The target was a Rap1a immunity protein domain-containing protein from Alphaproteobacteria.

Target sequence: MAALAMTSASAASATNLNAGYVLDKMNNDQMVSYVSGVVEGLAYARFLKDRPSEDGMNCFYGWYDKLDKQGWTKMEAWFRRHEDKPVGVLLHVLIKKECGE

Starting antibody Fv, numbered sequentially along each chain: VH: EVHLLESGGNLVQPGGSLRLSCAASGFTFRLFAMSWVRQAPGKGLEWVSGVGGLIGLTDYADAVKGRFTITRDNSKNTLYLQMNSLRAEDTAIYYCAKILFFLGLGWFKSWGQGTLVTVSS VL: DIQMTQSPSSLSASVGDRVTITCQASQDIYNQLAWYQQKPGKAPELRIYDASYLQTGVPSRFSGSGSGTDFTFTISSLQPEDIATYYCQQYASLPFTFGPGTKVDIK

The two are predicted to dock like this:
Amino acid sequence: MAALAMTSASAASATNLNAGYVLDKMNNDQMVSYVSGVVEGLAYARFLKDRPSEDGMNCFYGWYDKLDKQGWTKMEAWFRRHEDKPVGVLLHVLIKKECGE
Amino acid sequence: EVHLLESGGNLVQPGGSLRLSCAASGFTFRLFAMSWVRQAPGKGLEWVSGVGGLIGLTDYADAVKGRFTITRDNSKNTLYLQMNSLRAEDTAIYYCAKILFFLGLGWFKSWGQGTLVTVSS
Amino acid sequence: DIQMTQSPSSLSASVGDRVTITCQASQDIYNQLAWYQQKPGKAPELRIYDASYLQTGVPSRFSGSGSGTDFTFTISSLQPEDIATYYCQQYASLPFTFGPGTKVDIK
Repeated sequence: MAALAMTSASAASATNLNAGYVLDKMNNDQMVSYVSGVVEGLAYARFLKDRPSEDGMNCFYGWYDKLDKQGWTKMEAWFRRHEDKPVGVLLHVLIKKECGE
Repeated sequence: EVHLLESGGNLVQPGGSLRLSCAASGFTFRLFAMSWVRQAPGKGLEWVSGVGGLIGLTDYADAVKGRFTITRDNSKNTLYLQMNSLRAEDTAIYYCAKILFFLGLGWFKSWGQGTLVTVSS
Repeated sequence: DIQMTQSPSSLSASVGDRVTITCQASQDIYNQLAWYQQKPGKAPELRIYDASYLQTGVPSRFSGSGSGTDFTFTISSLQPEDIATYYCQQYASLPFTFGPGTKVDIK
């Protein structure tokens, strides 16, 4: 009985939030906002690890600036190859390759 | 190195309007949150308004809501503060300041030199 | 809104003295507190962030401590160039708020 009350439109938006969902179900503004939020969280976590050094965090921001200027095509291709994976994992792999651990 | 340079401070009458500018360099301006902070003569610091980088959300201190508008022009690396319906209590040095993070929450790592706004009859 | 208070409002000390300034928040801000130095006629400059972390290039005589609602800023050995007004600032929530300042002078 309670499960039927939770089938409203507000509950349906949260399931299977993975790379495939981002590519197929988000509009461009939603995708940009979501990816930007994930990158910001990763950059902040890197700063907390490295402080007082900002070098790691600034590398993450530089990576994002390049991604944005390139029109996102490489990230979208990476997401398409790994549709069932969490976006945070996939973005972390790309950033780690450029910026290290 | 980060440089912030404010301009546009002037003497205006109560009820008047003024636009402040802040030219920014030395960082990727569009990515970072920016704020205006003011200081009345002989008084402390007061946050006035901020705008986020990526998402661009704005917020205002209660004292200026509805009268002041913060904007940014990322193509010109410039932050603005449009001040309308000015009051004597708006008299202050206005500083432009950069926050370290995208979010707009945090400390002000970099400050400009300030520009003086005087609201007087 | 989170109100910030500082104590004392002003002080005078001799070169070499230990100087202590306190700051209190009206609610728990964890460690989301910064300290600024403002010399006469100049913009504020960051000295301490996250309550206790020294900004790069700041002399080691400056330190900060505290968490929650009670915070302390210390100059271990006051120097002539430390004449300034010192402000705390919380960044746990908007609007950002500053303490009223502590003016530090040399006797």

All structures and changes in binding described here were predicted by computation, and none was measured.

The first mutant, VH F102Y, was predicted to leave the stability of the complex about the same. In CDR-H3, Phe102 had packed against the target's Glu40 and Tyr61. Tyrosine, the same ring with a hydroxyl added, kept only the Glu40 contact. The starting design remained the parent.

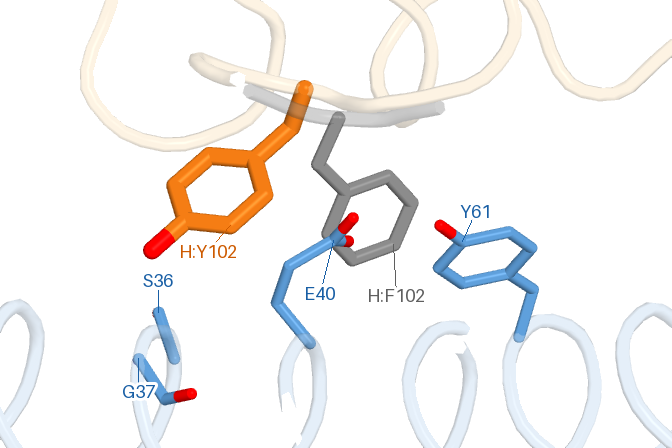
VH F102Y beside target Ser36, Gly37, Glu40 and Tyr61, with the old side chain in gray, the new one in orange and the target's residues in blue. Only one of the repeated predictions is pictured each time, with dashes for its possible hydrogen bonds; the discussion ignores those that don't recur across predictions.

Next door, VH L103K made no appreciable difference to predicted stability and was set aside. Leu103 had rested against target Glu40 and hydrogen-bonded to it through the backbone. Lysine offered a complementary charge, but it only grazed the glutamate and formed no salt bridge.

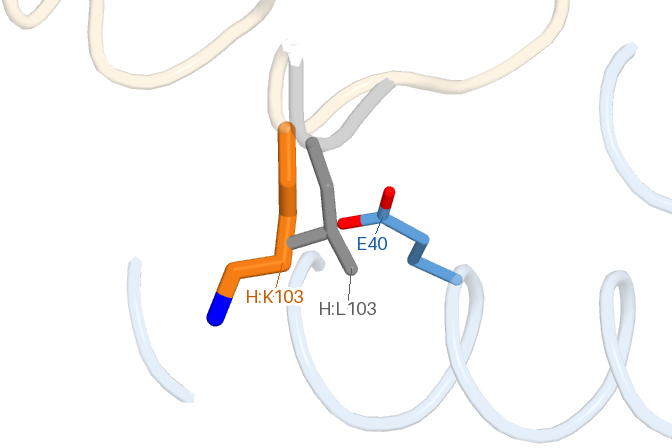
VH L103K with target Glu40.

VH T28E, in CDR-H1, was also predicted to be neutral and was not kept. Thr28 had only brushed the target's Asp65. Glutamate formed a salt bridge with target Lys69 but pressed its negative charge against Asp65, while VH Leu31 lost contact with target Tyr64. The gain and the costs may have cancelled.

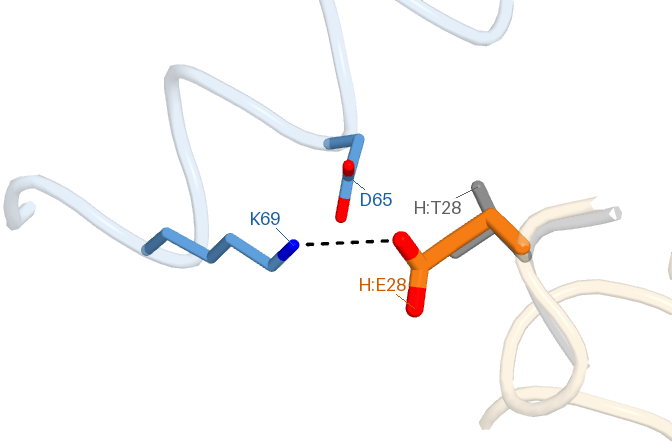
VH T28E near target Asp65 and Lys69.

A mutant combining VH F101G, F102Y and G104L with VL S93E was predicted to stabilize the complex, and it became the parent. Phe101 had packed against the target's Tyr44, Phe47 and Met57, whereas glycine scarcely reached Tyr44. Tyr102 now lay against target Glu40, Gly41 and Tyr44, and VH Leu54 took over from VH Leu103 in packing on Glu40. Neither VH Leu104 nor VL Glu93 made a lasting contact.

Since F102Y alone had changed little, one reading is that removing the neighboring ring let the tyrosine settle against the target helix. No single mutation could be credited, however.

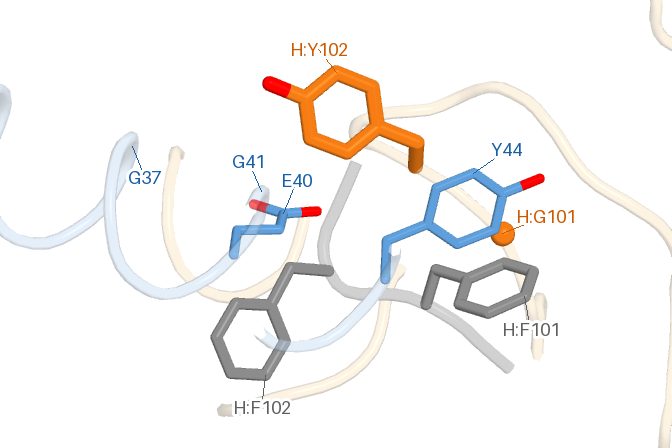
VH F101G and F102Y, with the old binder laid onto the new pose, beside target Gly37, Glu40, Gly41 and Tyr44.

With VH L31Y, G101F and Y102G plus VL Q32L, predicted stability stayed level, so the parent stood. The restored Phe101 regained the target's Tyr44, Phe47 and Met57, while Gly102 traded ring packing for a backbone hydrogen bond to target Tyr61. Tyr31 extended its position's reach from Tyr61 to target Gly62 and Asp65, and VL Leu32 stayed clear of the interface. Elsewhere, VH Arg30 lost its salt bridge to target Asp68, and VH Leu103 swapped its hydrogen bond to Glu40 for packing. The loop seemed able to carry an aromatic ring at either 101 or 102, with glycine beside it.

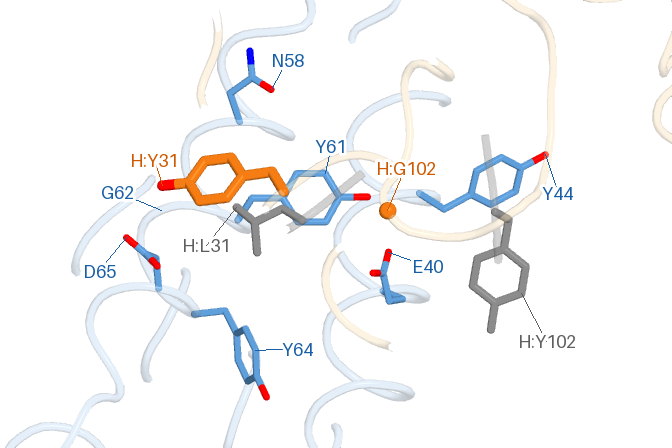
VH L31Y and Y102G amid target Glu40, Tyr44, Asn58, Tyr61, Gly62, Tyr64 and Asp65.

VH L54I, I55V and L100F, together with VL Y53R, were predicted to destabilize the complex and were dropped. In CDR-H2, Ile54 held the target's Ser36, Tyr61 and Tyr64 but lost Glu40, while Val55 packed on Ser36. Phe100 touched the same residues as the leucine had. In CDR-L2, Arg53 replaced a hydrogen bond to target Arg51 with a like charge close by. That repulsion was a plausible cause, though it was not tested alone.

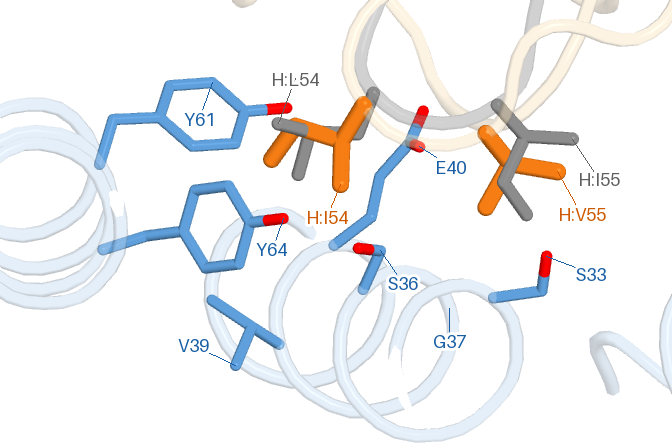
VH L54I and I55V facing target Ser33, Ser36, Gly37, Val39, Glu40, Tyr61 and Tyr64.

Pairing VH L103V with VL L54F had essentially no predicted effect, and neither was retained. Valine preserved the backbone hydrogen bond to target Glu40, an interaction that needs no particular side chain. VL Phe54, like the leucine before it, merely skimmed target Pro52.

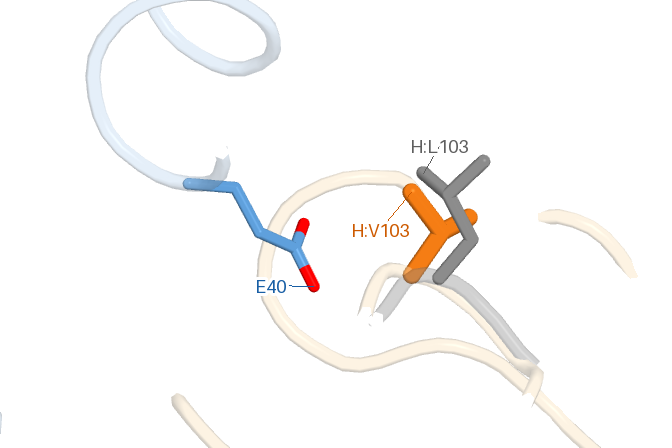
VH L103V with target Glu40.

VH L31S and K109S were predicted to stabilize the complex, making this mutant the new parent. Ser31 still packed on target Tyr61, but Ser109 gave up the lysine's salt bridge to target Glu54. New packing appeared elsewhere: VH Phe32 on target Met57, VH Leu54 on target Val39, and VL Tyr49 on target Arg51. The smaller side chains may have let the antibody sit more snugly, although their contributions could not be separated.

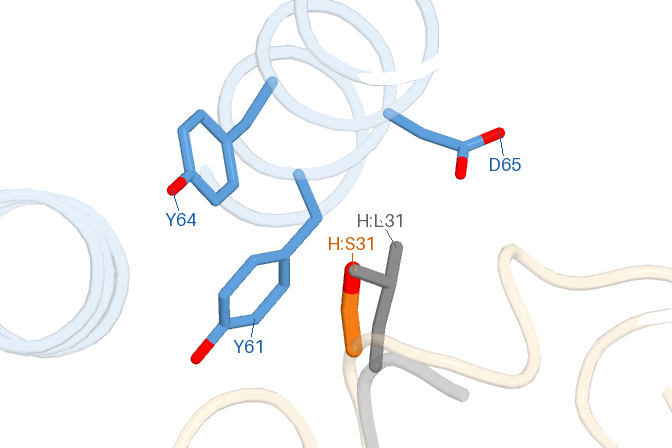
VH L31S near target Tyr61, Tyr64 and Asp65.

The single mutation VL Y53N sharply destabilized the predicted complex and was rejected. Tyr53 had both packed against target Arg51 and hydrogen-bonded to it. The shorter asparagine still touched the arginine but lost the hydrogen bond, and the salt bridge from VL Asp50 to Arg51 vanished too. The tyrosine probably held the flexible arginine where the aspartate could reach it.

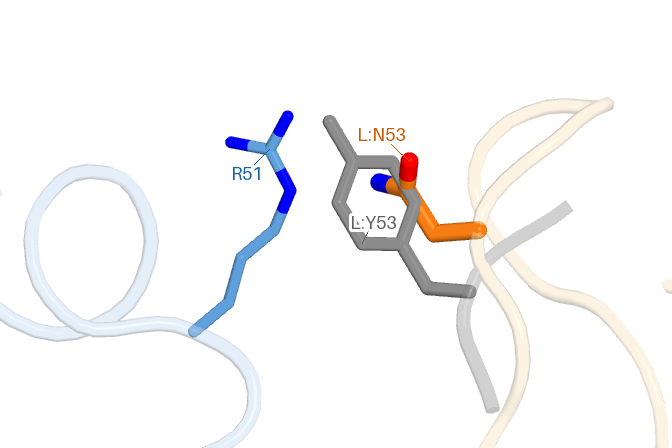
VL Y53N with target Arg51.

For VH F32L, L100Q and L103R with VL L54K, the prediction was a large destabilization, and the parent was kept. No reliable binding pose emerged, so the new contacts could not be read. In the parent, Phe32 had covered the target's Met57 and Tyr61, and Leu100 its Phe47, Glu54 and Met57. Shrinking one and making the other polar may have undermined this largely hydrophobic patch, but the blame could not be assigned.

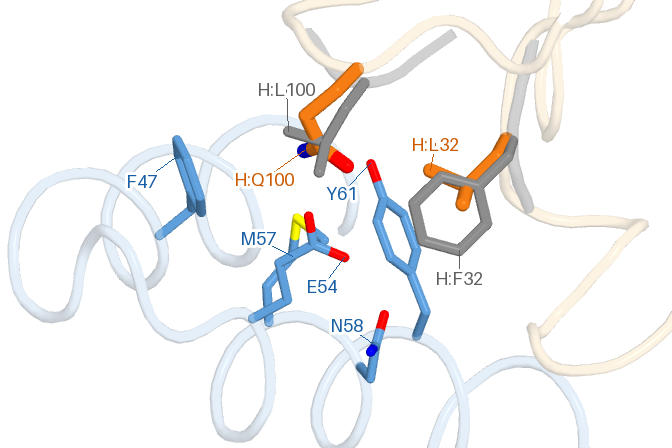
VH L100Q and F32L with target Phe47, Glu54, Met57, Asn58 and Tyr61.

VH L100I with G101M was likewise predicted to destabilize the complex greatly and was discarded. Isoleucine, which branches closer to the backbone than leucine, kept target Met57 but lost Phe47 and Glu54. Met101 added bulk yet only brushed target Glu40, Tyr44 and Tyr61. A new salt bridge from VH Lys98 to Glu54 did not compensate. Shape appeared to matter here as well as hydrophobicity.

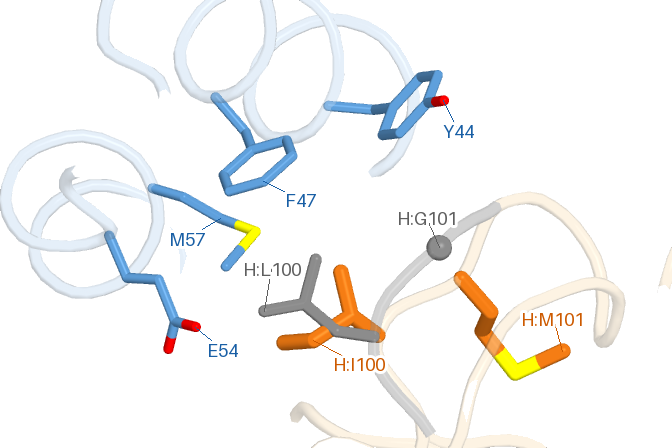
VH L100I and G101M beside target Tyr44, Phe47, Glu54 and Met57.

Reverting two positions with VH S31L and Y102F was predicted to destabilize the complex, so serine and tyrosine stayed. Leu31 added target Tyr64 to its Tyr61 contact, and Phe102 packed on the same residues as the tyrosine had. VH Leu54 lost its contact with target Val39, but the contacts otherwise did little to explain the decline.

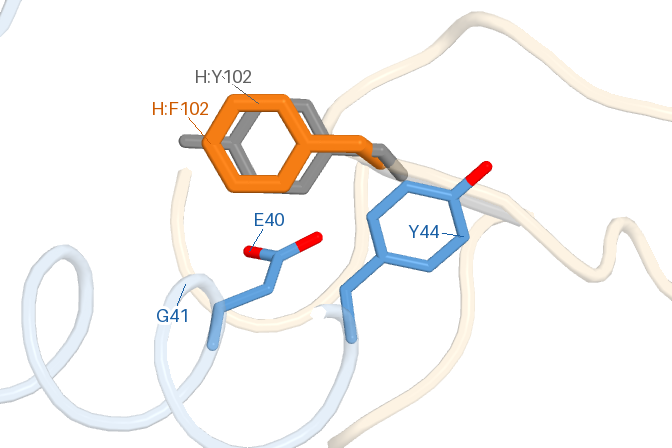
VH Y102F against target Glu40, Gly41 and Tyr44.

A large predicted destabilization followed VH F32L, L54W and G101V with VL Y49D, and none was carried forward. The modelled pose was too uncertain to interpret. Tryptophan may have been too bulky for the site VH Leu54 had filled among target Ser36, Val39, Glu40, Tyr61 and Tyr64. Aspartate also removed the VL framework ring that had packed on target Phe47 and Arg51. Both mutants lacking a reliable pose contained F32L, which made it a suspect without isolating it.

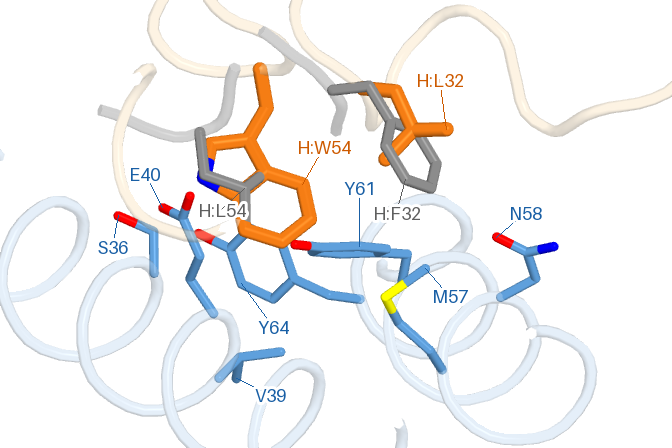
VH L54W and F32L with target Ser36, Val39, Glu40, Met57, Asn58, Tyr61 and Tyr64.

On its own, VH L103R was predicted to stabilize the complex, and this mutant became the parent. Arginine replaced the backbone hydrogen bond to target Glu40 with a salt bridge, and VH Leu54 gained a backbone hydrogen bond to the same glutamate. Arginine's long side chain and broad guanidinium group may have reached Glu40 where lysine had not, though lysine was tried on a different parent. The earlier loss in a mutant containing L103R therefore probably involved its companion mutations.

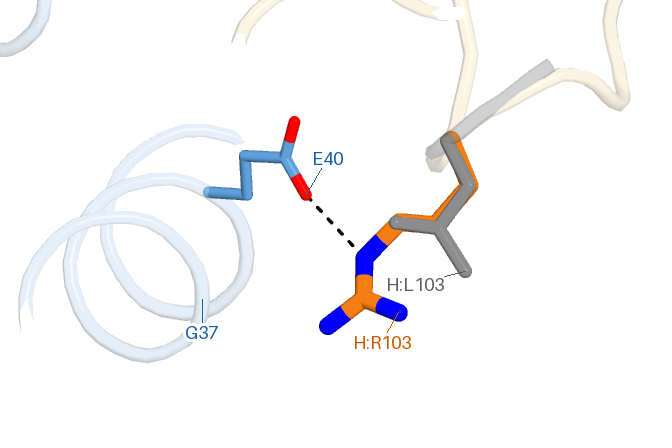
VH L103R near target Gly37 and Glu40.

VH S109K with VL F96L left predicted stability much as it was, and the parent was unchanged. Lys109 restored the salt bridge to target Glu54, VH Ile55 gained packing on target Gly37, and VL position 96 remained off the interface. The salt bridge thus looked dispensable, perhaps because pairing these charges barely repaid the cost of shedding their water.

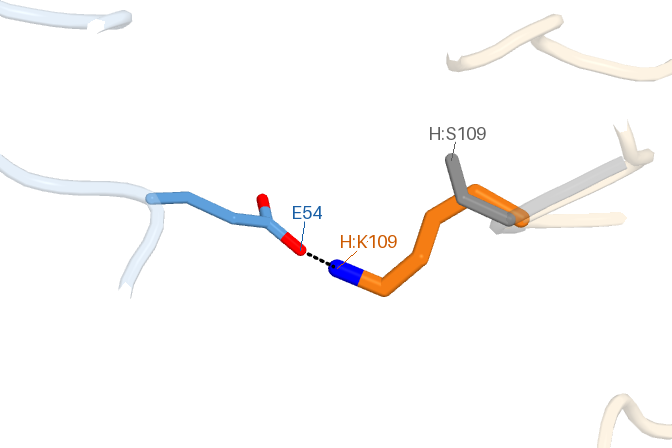
VH S109K with target Glu54.

The best design overall was the L103R mutant, carrying VH L31S, F101G, F102Y, L103R, G104L and K109S with VL S93E. It was predicted to form a far more stable complex than the starting design, with moderate confidence in the modelled interface.

Final sequence: VH: EVHLLESGGNLVQPGGSLRLSCAASGFTFRSFAMSWVRQAPGKGLEWVSGVGGLIGLTDYADAVKGRFTITRDNSKNTLYLQMNSLRAEDTAIYYCAKILGYRLLGWFSSWGQGTLVTVSS VL: DIQMTQSPSSLSASVGDRVTITCQASQDIYNQLAWYQQKPGKAPELRIYDASYLQTGVPSRFSGSGSGTDFTFTISSLQPEDIATYYCQQYAELPFTFGPGTKVDIK

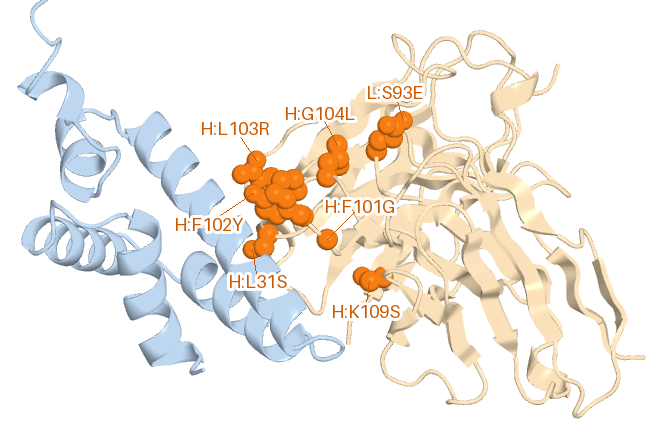
The whole final complex, with the target in pale blue, the binder in pale orange and the side chains that differ from the start as orange spheres.

Taken together, the predictions favored hydrophobic cover for the target's Phe47, Met57 and Tyr61, supplied by VH Phe32, Leu100 and Trp107 and VL Tyr49, with VH Leu54 spanning Val39, Tyr61 and Tyr64. They favored an aromatic ring beside a glycine in CDR-H3, here VH Gly101 and Tyr102 facing target Tyr44, and a small serine at VH 31. Among the charged sites, target Glu40 was best matched by VH Arg103, and target Arg51 by VL Tyr53 working with VL Asp50. VH Arg30 paired with target Asp65, while a salt bridge to target Glu54 appeared optional.

The clearest thing to avoid was a short replacement for the ring at VL 53. On the weaker evidence of combined mutations, the predictions also disfavored a positive charge beside target Arg51, a smaller residue at VH 32, an acid at VL 49, and replacing the leucines at VH 54 and 100.